Target, a DUF7660 domain-containing protein from Streptomycetaceae (possibly one domain of it): MEERRTSEGGARYFQSISPTPDDEVRSRDELVSFVEGLREDYLRRGHEWENQTLDSFLEALAAWVHASPGWYQNFGKEPPESGDWTFLARALQAATVYE

Starting binder, a 94-residue minibinder: ESETLIEALIRVLKKALEENKNLSPSEREKVKKMVRKLERLKKKFPNMSKEEILLYLSLQGGAITPDGKIQINDGFDEPVTIPLDKKARELLNQ

Predicted structure:
């Protein structure tokens, strides 16, 4: 079934929710899809997340957003000046593992 | 003898903590934190691919520079940079 192509063993940590530095989330609908994928990952593999509780996830999200200019600098990119779908997706993905 | 990429990254960072006397206390803490994160990653996921390790590193504020260094950057201070040795660079190119 084409709809189930992400069902591999636990050898691939970022397989289902993995925007690389060059990936973008360009619209509201793409962000919705990203967040739905993140939820599905939590339901399937949330025990593999560093930040498995709402409390630790929100703490990590705030910390990563605060530090995010470094991420942009590392990859030769400018931080967004205002609301940005890609930035939010990156922050949400980082919050799963950021300490 | 078969050192993995993640083991080489950990080794390079630990060696810098022991031998690089020019790291400020803030820089040392950043390097120590990265070591702990990579050690936890290695323990939890011993078979991660190179690409997955590099993505994890990027999400933690790290990157491998084109000239072969680990860069750790929080956006507020100068980045900390630690050169990779020959073995670590070879593992990145496999």
């Amino acid at each position: 079934m084409e709809e189930r192509r992400t069902s591999e063993g636990g050898a691939r940590y970022f397989q289902s929710i993995s925007p690389t530095p060059d990936d973008e989330v360009r619209s509201r609908d793409e962000l919705v899809s990203f967040v739905e994928g993140l939820r599905e990952d939590y339901l399937r593999r949330g025990h593999e997340w560093e930040n498995q509780t709402l409390d630790s996830f929100l703490e990590a999200l705030a910390a990563w957003v605060h530090a995010s200019p470094g991420w942009y600098q590392n990859f030769g990119k400018e931080p967004p000046e205002s609301g940005d779908w890609t930035f939010l997706a990156r922050a949400l993905q980082a919050a799963t593992v950021y300490e | 003898e078969s050192e993995t990429l993640i083991e080489a990254l950990i080794r390079v960072l630990k060696k810098a903590l022991e031998e690089n006397k020019n790291l400020s206390p803030s820089e040392r803490e950043k390097v120590k934190k990265m070591v702990r994160k990579l050690e936890r990653l290695k323990k939890k996921f011993p078979n991660m691919s190179k690409e997955e390790i590099l993505l994890y590193l990027s999400l933690q504020g790290g990157a491998i520079t084109p000239d072969g260094k680990i860069q750790i950057n929080d956006g507020f201070d100068e980045p900390v940079t630690i050169p990779l040795d020959k073995k670590a660079r070879e593992l990145l190119n496999q």

The site combines helical surface, including target W64, N74, F75 and V97, with loops bearing F14 and E50. The binder meets it with its second and third helices and adjoining strands and loops. All structures and outcomes here are computed, with no affinity measurements behind them. Each design mutates the current lead, initially the starting binder, and is compared with it.

## Design 1: F45Q

Binder loop residue F45 packs on target Y13 and E48. With glutamine there, predicted binding is about the same, and the lead stands. The pose shifts and Q45 only grazes target F14, suggesting that the ring is dispensable.

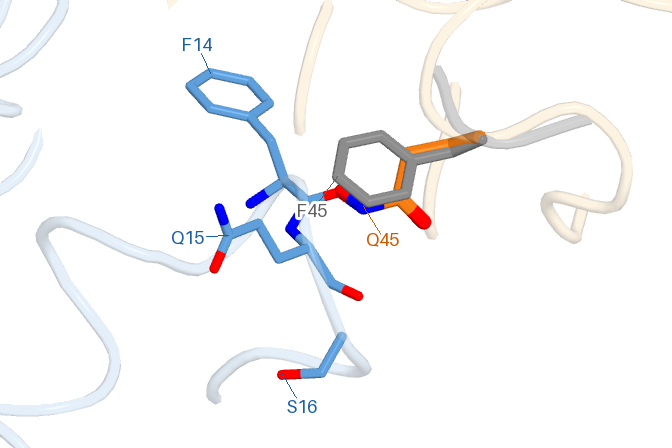
F45Q near target F14, Q15 and S16, old binder overlaid on the new pose, with the old side chain gray, the new orange and target residues blue. Here and below, any dashes link polar atoms that lie close in one sampled model; the text counts only contacts that most of the models share.

## Design 2: N73L

Binder loop residue N73 rests on target G70 and hydrogen-bonds to target Q73 and N74. Predicted binding is weaker with leucine, which is dropped. No reliable pose emerges, plausibly because leucine's side chain cannot make those hydrogen bonds.

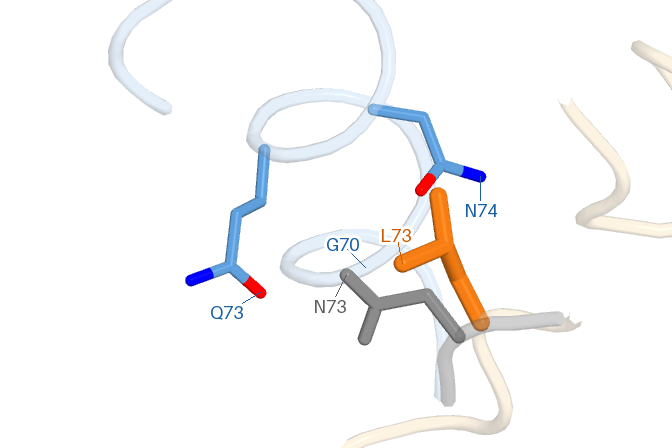
N73L overlaid on the earlier pose, beside target G70, Q73 and N74.

## Design 3: F45P+E52Y+F76E

Besides F45, this changes E52 in helix 3, which hydrogen-bonds to the target's Y13 backbone and packs on its F14, and loop residue F76, which lies against target H66 and A67. Predicted binding holds level, so the lead stays. In a shifted pose, P45 has no lasting contact, Y52 packs on target F14, and E76 hydrogen-bonds to target H66. Gains and losses may cancel.

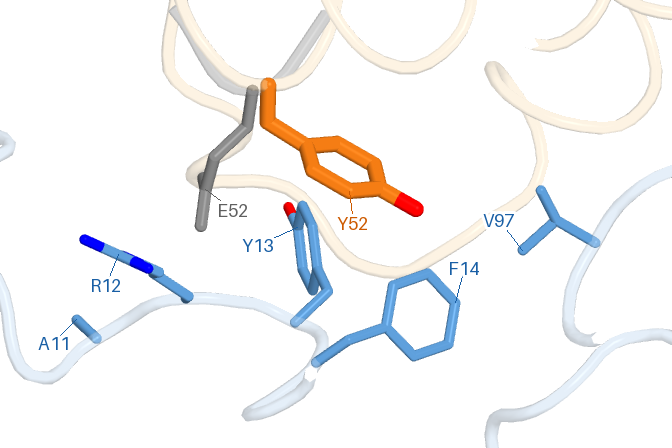
E52Y with target Y13, F14 and V97.

## Design 4: S58L

S58, in helix 3, sits against target F75. Leucine makes predicted binding weaker and is not kept. The complex cannot be modelled confidently; the larger side chain may crowd a close approach to the target helix.

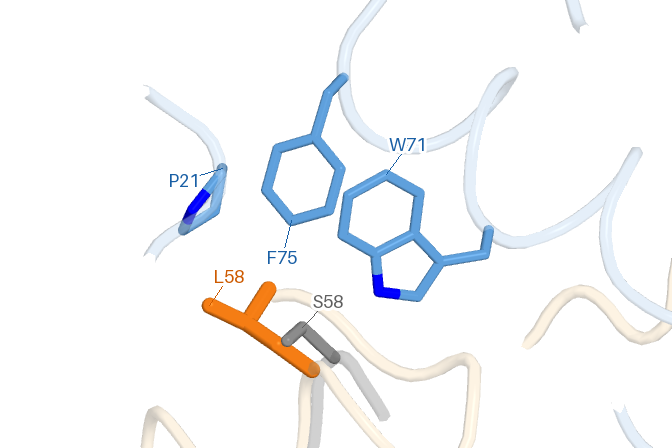
S58L with target P21, W71 and F75.

## Design 5: A63Q

A63, on strand 1, packs on target N74 and F75. Predicted binding is weaker, and alanine stays. With no dependable pose to inspect, one inference is that a methyl group fits here while a long, polar glutamine does not.

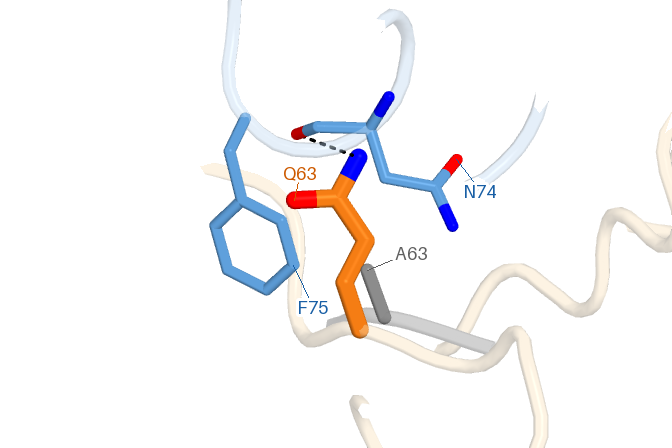
A63Q beside target N74 and F75.

## Design 6: L55F

L55, in helix 3, contacts target F14 and S18. Phenylalanine leaves predicted binding essentially unchanged and is not adopted. The ring keeps those contacts and also reaches target P19 and Q93, so there seems to be room here but little reward for filling it.

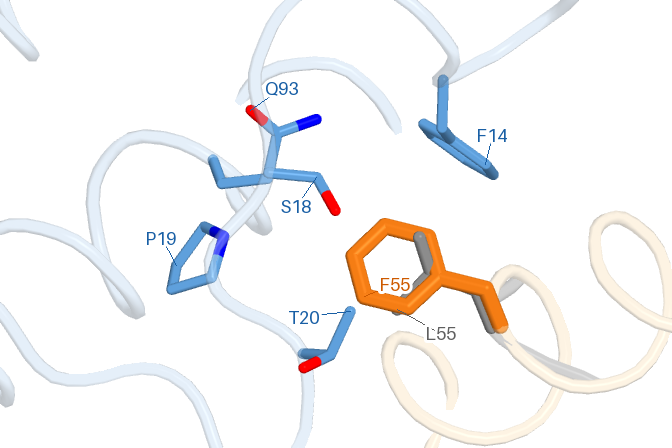
L55F with target F14, S18, P19 and Q93.

## Design 7: F45H+E52D+Q60D+F76H

F45 and E52 meet the target around Y13, and F76 meets it at H66 and A67. Q60, in helix 3, hydrogen-bonds to the target's V97 backbone and packs on its Y98. Predicted binding is weaker, and the set is discarded. No convincing pose results. The shorter aspartates may miss the backbone hydrogen bonds, but no single mutation can be blamed.

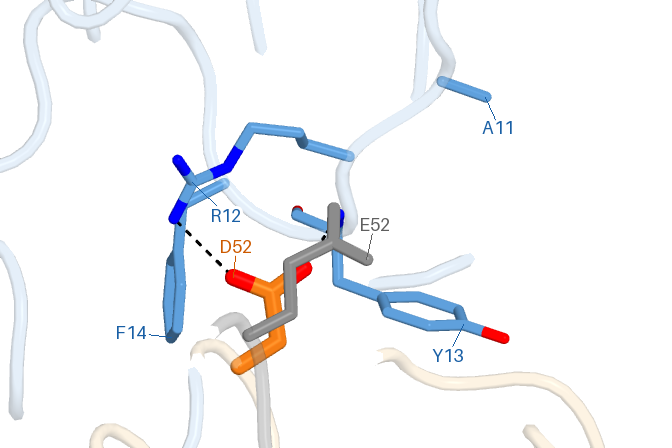
E52D with target R12, Y13 and F14.

## Design 8: K44I

K44, in helix 2, lies along target E48 and hydrogen-bonds to its backbone. Isoleucine gives weaker predicted binding, so lysine remains. The pose is uncertain, but removing a flexible, positive side chain beside acidic target residues is a likely cost.

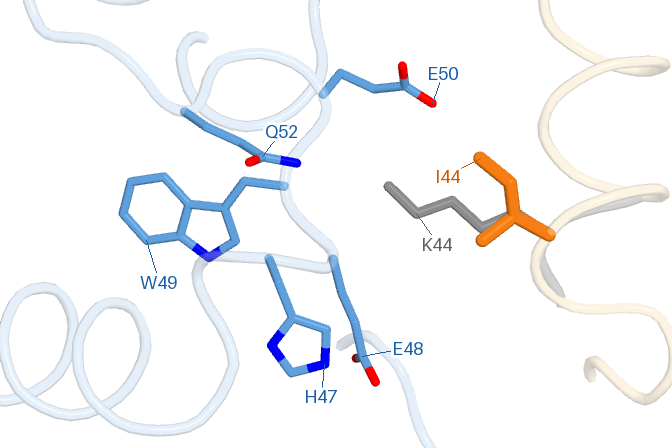
K44I overlaid on the earlier pose, near target E48, W49 and E50.

## Design 9: S2K+E18K+F45H+L55N

Binder S2 and E18 have no regular target contact; F45 packs on target Y13 and E48, and L55 on target F14 and S18. Predicted binding is much as before, leaving the lead in place. The new lysines stay clear, H45 keeps the old ring's contacts, and N55 hydrogen-bonds to target S18. Position 55 apparently need not be hydrophobic.

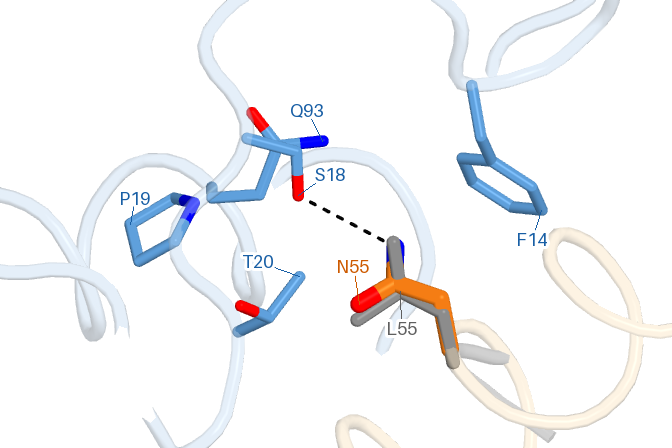
L55N with target F14, S18 and P19.

## Design 10: R40K+L59F+P66L+Q71V

R40, in helix 2, forms a salt bridge with target E50. L59, in helix 3, packs on target Q93, A94 and V97, its backbone hydrogen-bonding to target W64. Loop residue P66 makes no consistent contact, and Q71, on strand 2, hydrogen-bonds to target N74.

Predicted binding is stronger, and this becomes the current lead. K40 pairs with target E99 as well as E50, F59 keeps leucine's contacts, L66 packs on target S16 and I17, and V71 only brushes target N74. Added charge pairing and loop packing could both help, though neither is isolated.

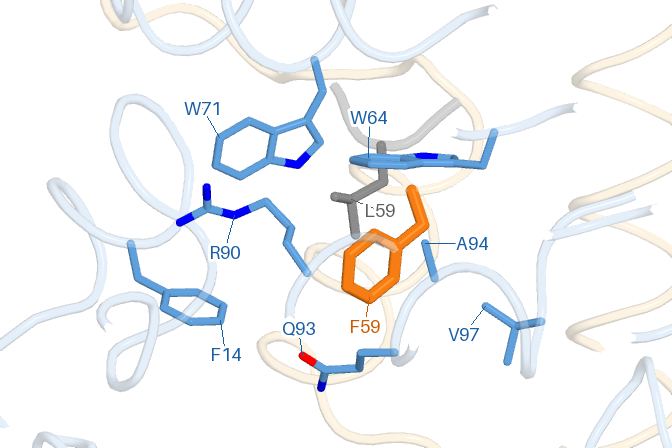
L59F with target W64, Q93, A94 and V97.

## Design 11: E1S+F45S+L55K

In the current lead, E1 has no lasting contact, F45 packs on target E48, and L55 just grazes target P19 and Q93. The combination yields stronger predicted binding and takes over as lead. S1 remains free, S45 skims target E48, and K55 forms a salt bridge with target D23. Binder K40 gains packing on target E50, while K44 loses target E48 and binder N73 loses target G70. Better charge matching may explain the net gain.

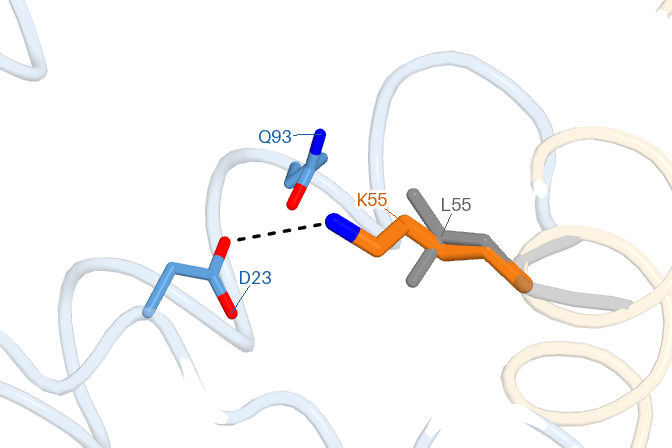
L55K near target D23 and Q93, old binder overlaid on the new pose.

## Design 12: S45H+F59W+K69N

S45 skims target E48, F59 sits among target W64, Q93, A94 and V97, and K69, on strand 2, has no regular contact. Predicted binding hardly moves, so the lead is retained. H45 hydrogen-bonds to the target's E48 backbone, W59 additionally reaches target W71 and R90, and N69 stays free. Binder N73 regains target G70, but S58 loses a hydrogen bond to target W71, perhaps offsetting the gains.

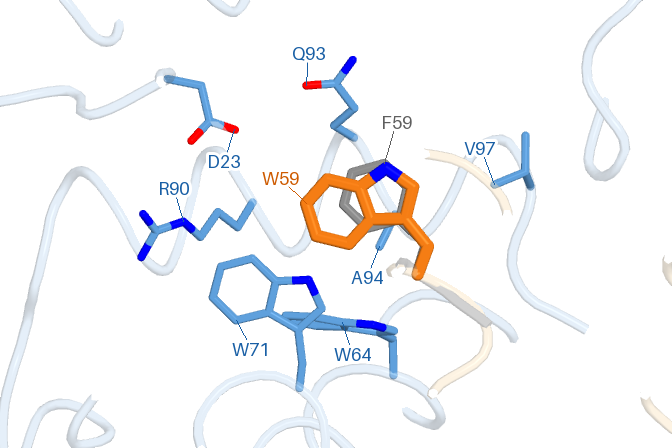
F59W with target W64, W71, R90 and V97.

## Design 13: T81L

T81, on strand 3, touches target E8. With leucine, predicted binding is far stronger, making this the current lead. L81 packs on target F14 instead. This mutation alone accounts for the gain, probably by placing a larger nonpolar side chain against the aromatic ring.

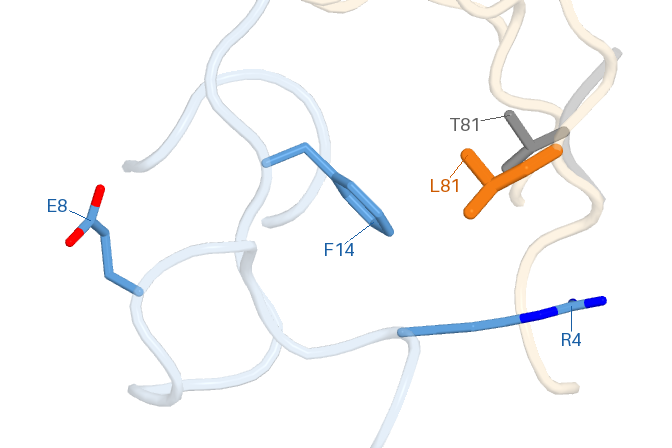
T81L with target R4, E8 and F14.

## Design 14: K55E+F59Y+V71D

In the current lead, K55 packs on target P19, F59 on target Q93, A94 and V97, and V71 on target F14. Predicted binding is far weaker, and none of the mutations is kept. E55 rests on target S18 and Y59 preserves its contacts, but D71 leaves F14 and only brushes target N74. The pose shifts: binder S58 loses its hydrogen bond to target W71, A63 leaves target F75, and I64 loses backbone pairing with target I17. Replacing valine with a charge beside F14 is a plausible cause, though not separately tested.

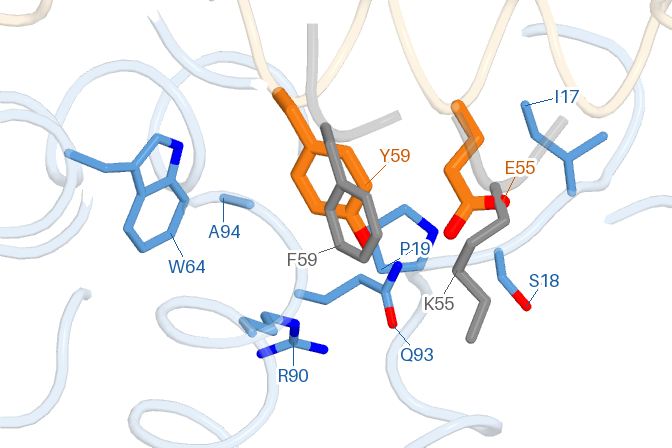
F59Y+K55E with target S18, P19, W64 and Q93.

## Design 15: T65D

T65, on strand 1, also packs on target F14. Aspartate makes predicted binding far weaker, so threonine stays. D65 scarcely reaches the ring, and new packing of binder S58 on target P19 does not compensate. A carboxylate probably suits this nonpolar contact poorly, whereas threonine offers a methyl group.

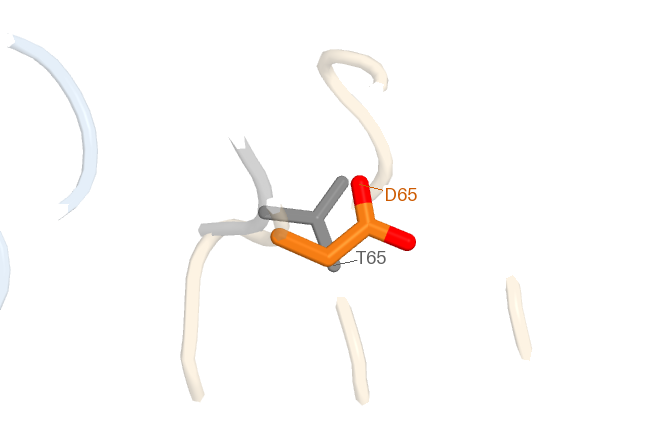
T65D, old binder overlaid on the new pose, with no target residue near enough to draw.

## Design 16: K40D+E51D+S58L

K40 forms salt bridges with target E50 and E99. In helix 3, E51 packs on target T20, while S58 hydrogen-bonds to target W71 and touches target F75. Predicted binding is far weaker, and the lead stands. D40 puts negative charge near target E50, D51 moves to target P19, and L58 packs on target P21, W71 and F75 without the hydrogen bond. Binder L92 gains target I17, but F59 loses target V97 and A63 loses target F75. Repulsion and crowding may both contribute; S58L was also unfavorable alone.

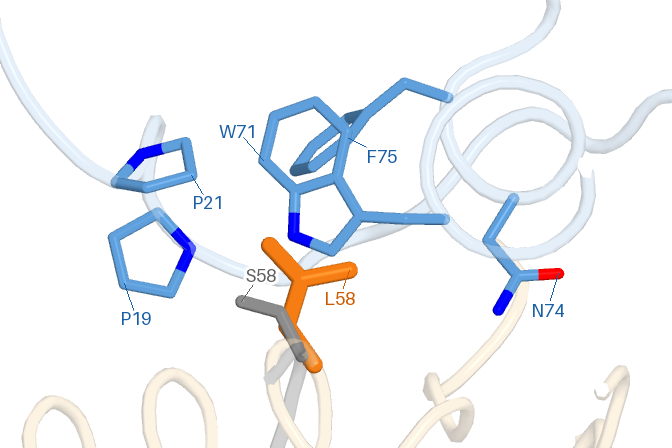
S58L with target P19, P21, W71 and F75.

## The final design

Design 13 is the best overall, with a confidently modelled interface and far stronger predicted binding than the start. It carries E1S+R40K+F45S+L55K+L59F+P66L+Q71V+T81L.

Final sequence: SSETLIEALIRVLKKALEENKNLSPSEREKVKKMVRKLEKLKKKSPNMSKEEILKYLSFQGGAITLDGKIVINDGFDEPVLIPLDKKARELLNQ

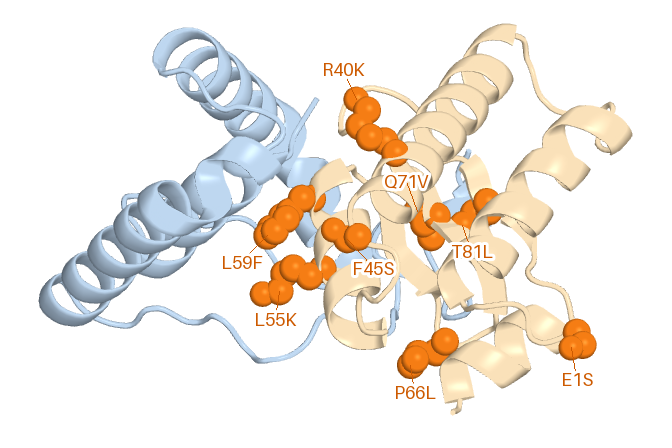
The final complex, target pale blue and binder pale orange, with side chains that differ from the start as orange spheres.

## What this target wants

The predictions favor uncharged, largely nonpolar packing around target F14, supplied by binder T65, V71, P79 and L81, with the clearest evidence at 65 and 81. Alongside, the backbones of binder I64 and L66 pair with target I17 and Q15.

Near the target's W71-to-F75 stretch, they favor small side chains at binder 58 and 63 and a hydrogen-bonding asparagine at 73. Binder 59 suits a large hydrophobic residue against target A94 and V97, with Q60 bonding to the V97 backbone. Positive side chains at binder 40 and 44 complement the acidic patch of target E50 and E99. Binder 45 and 55 appear more permissive.

The changes to avoid, by these predictions, are acids facing target F14 from binder 65 or 71, an acid at 40, bulk at 58 or 63, and hydrophobic replacements at 44 or 73. The cautions about acids at 40 and 71 rest only on combined mutations.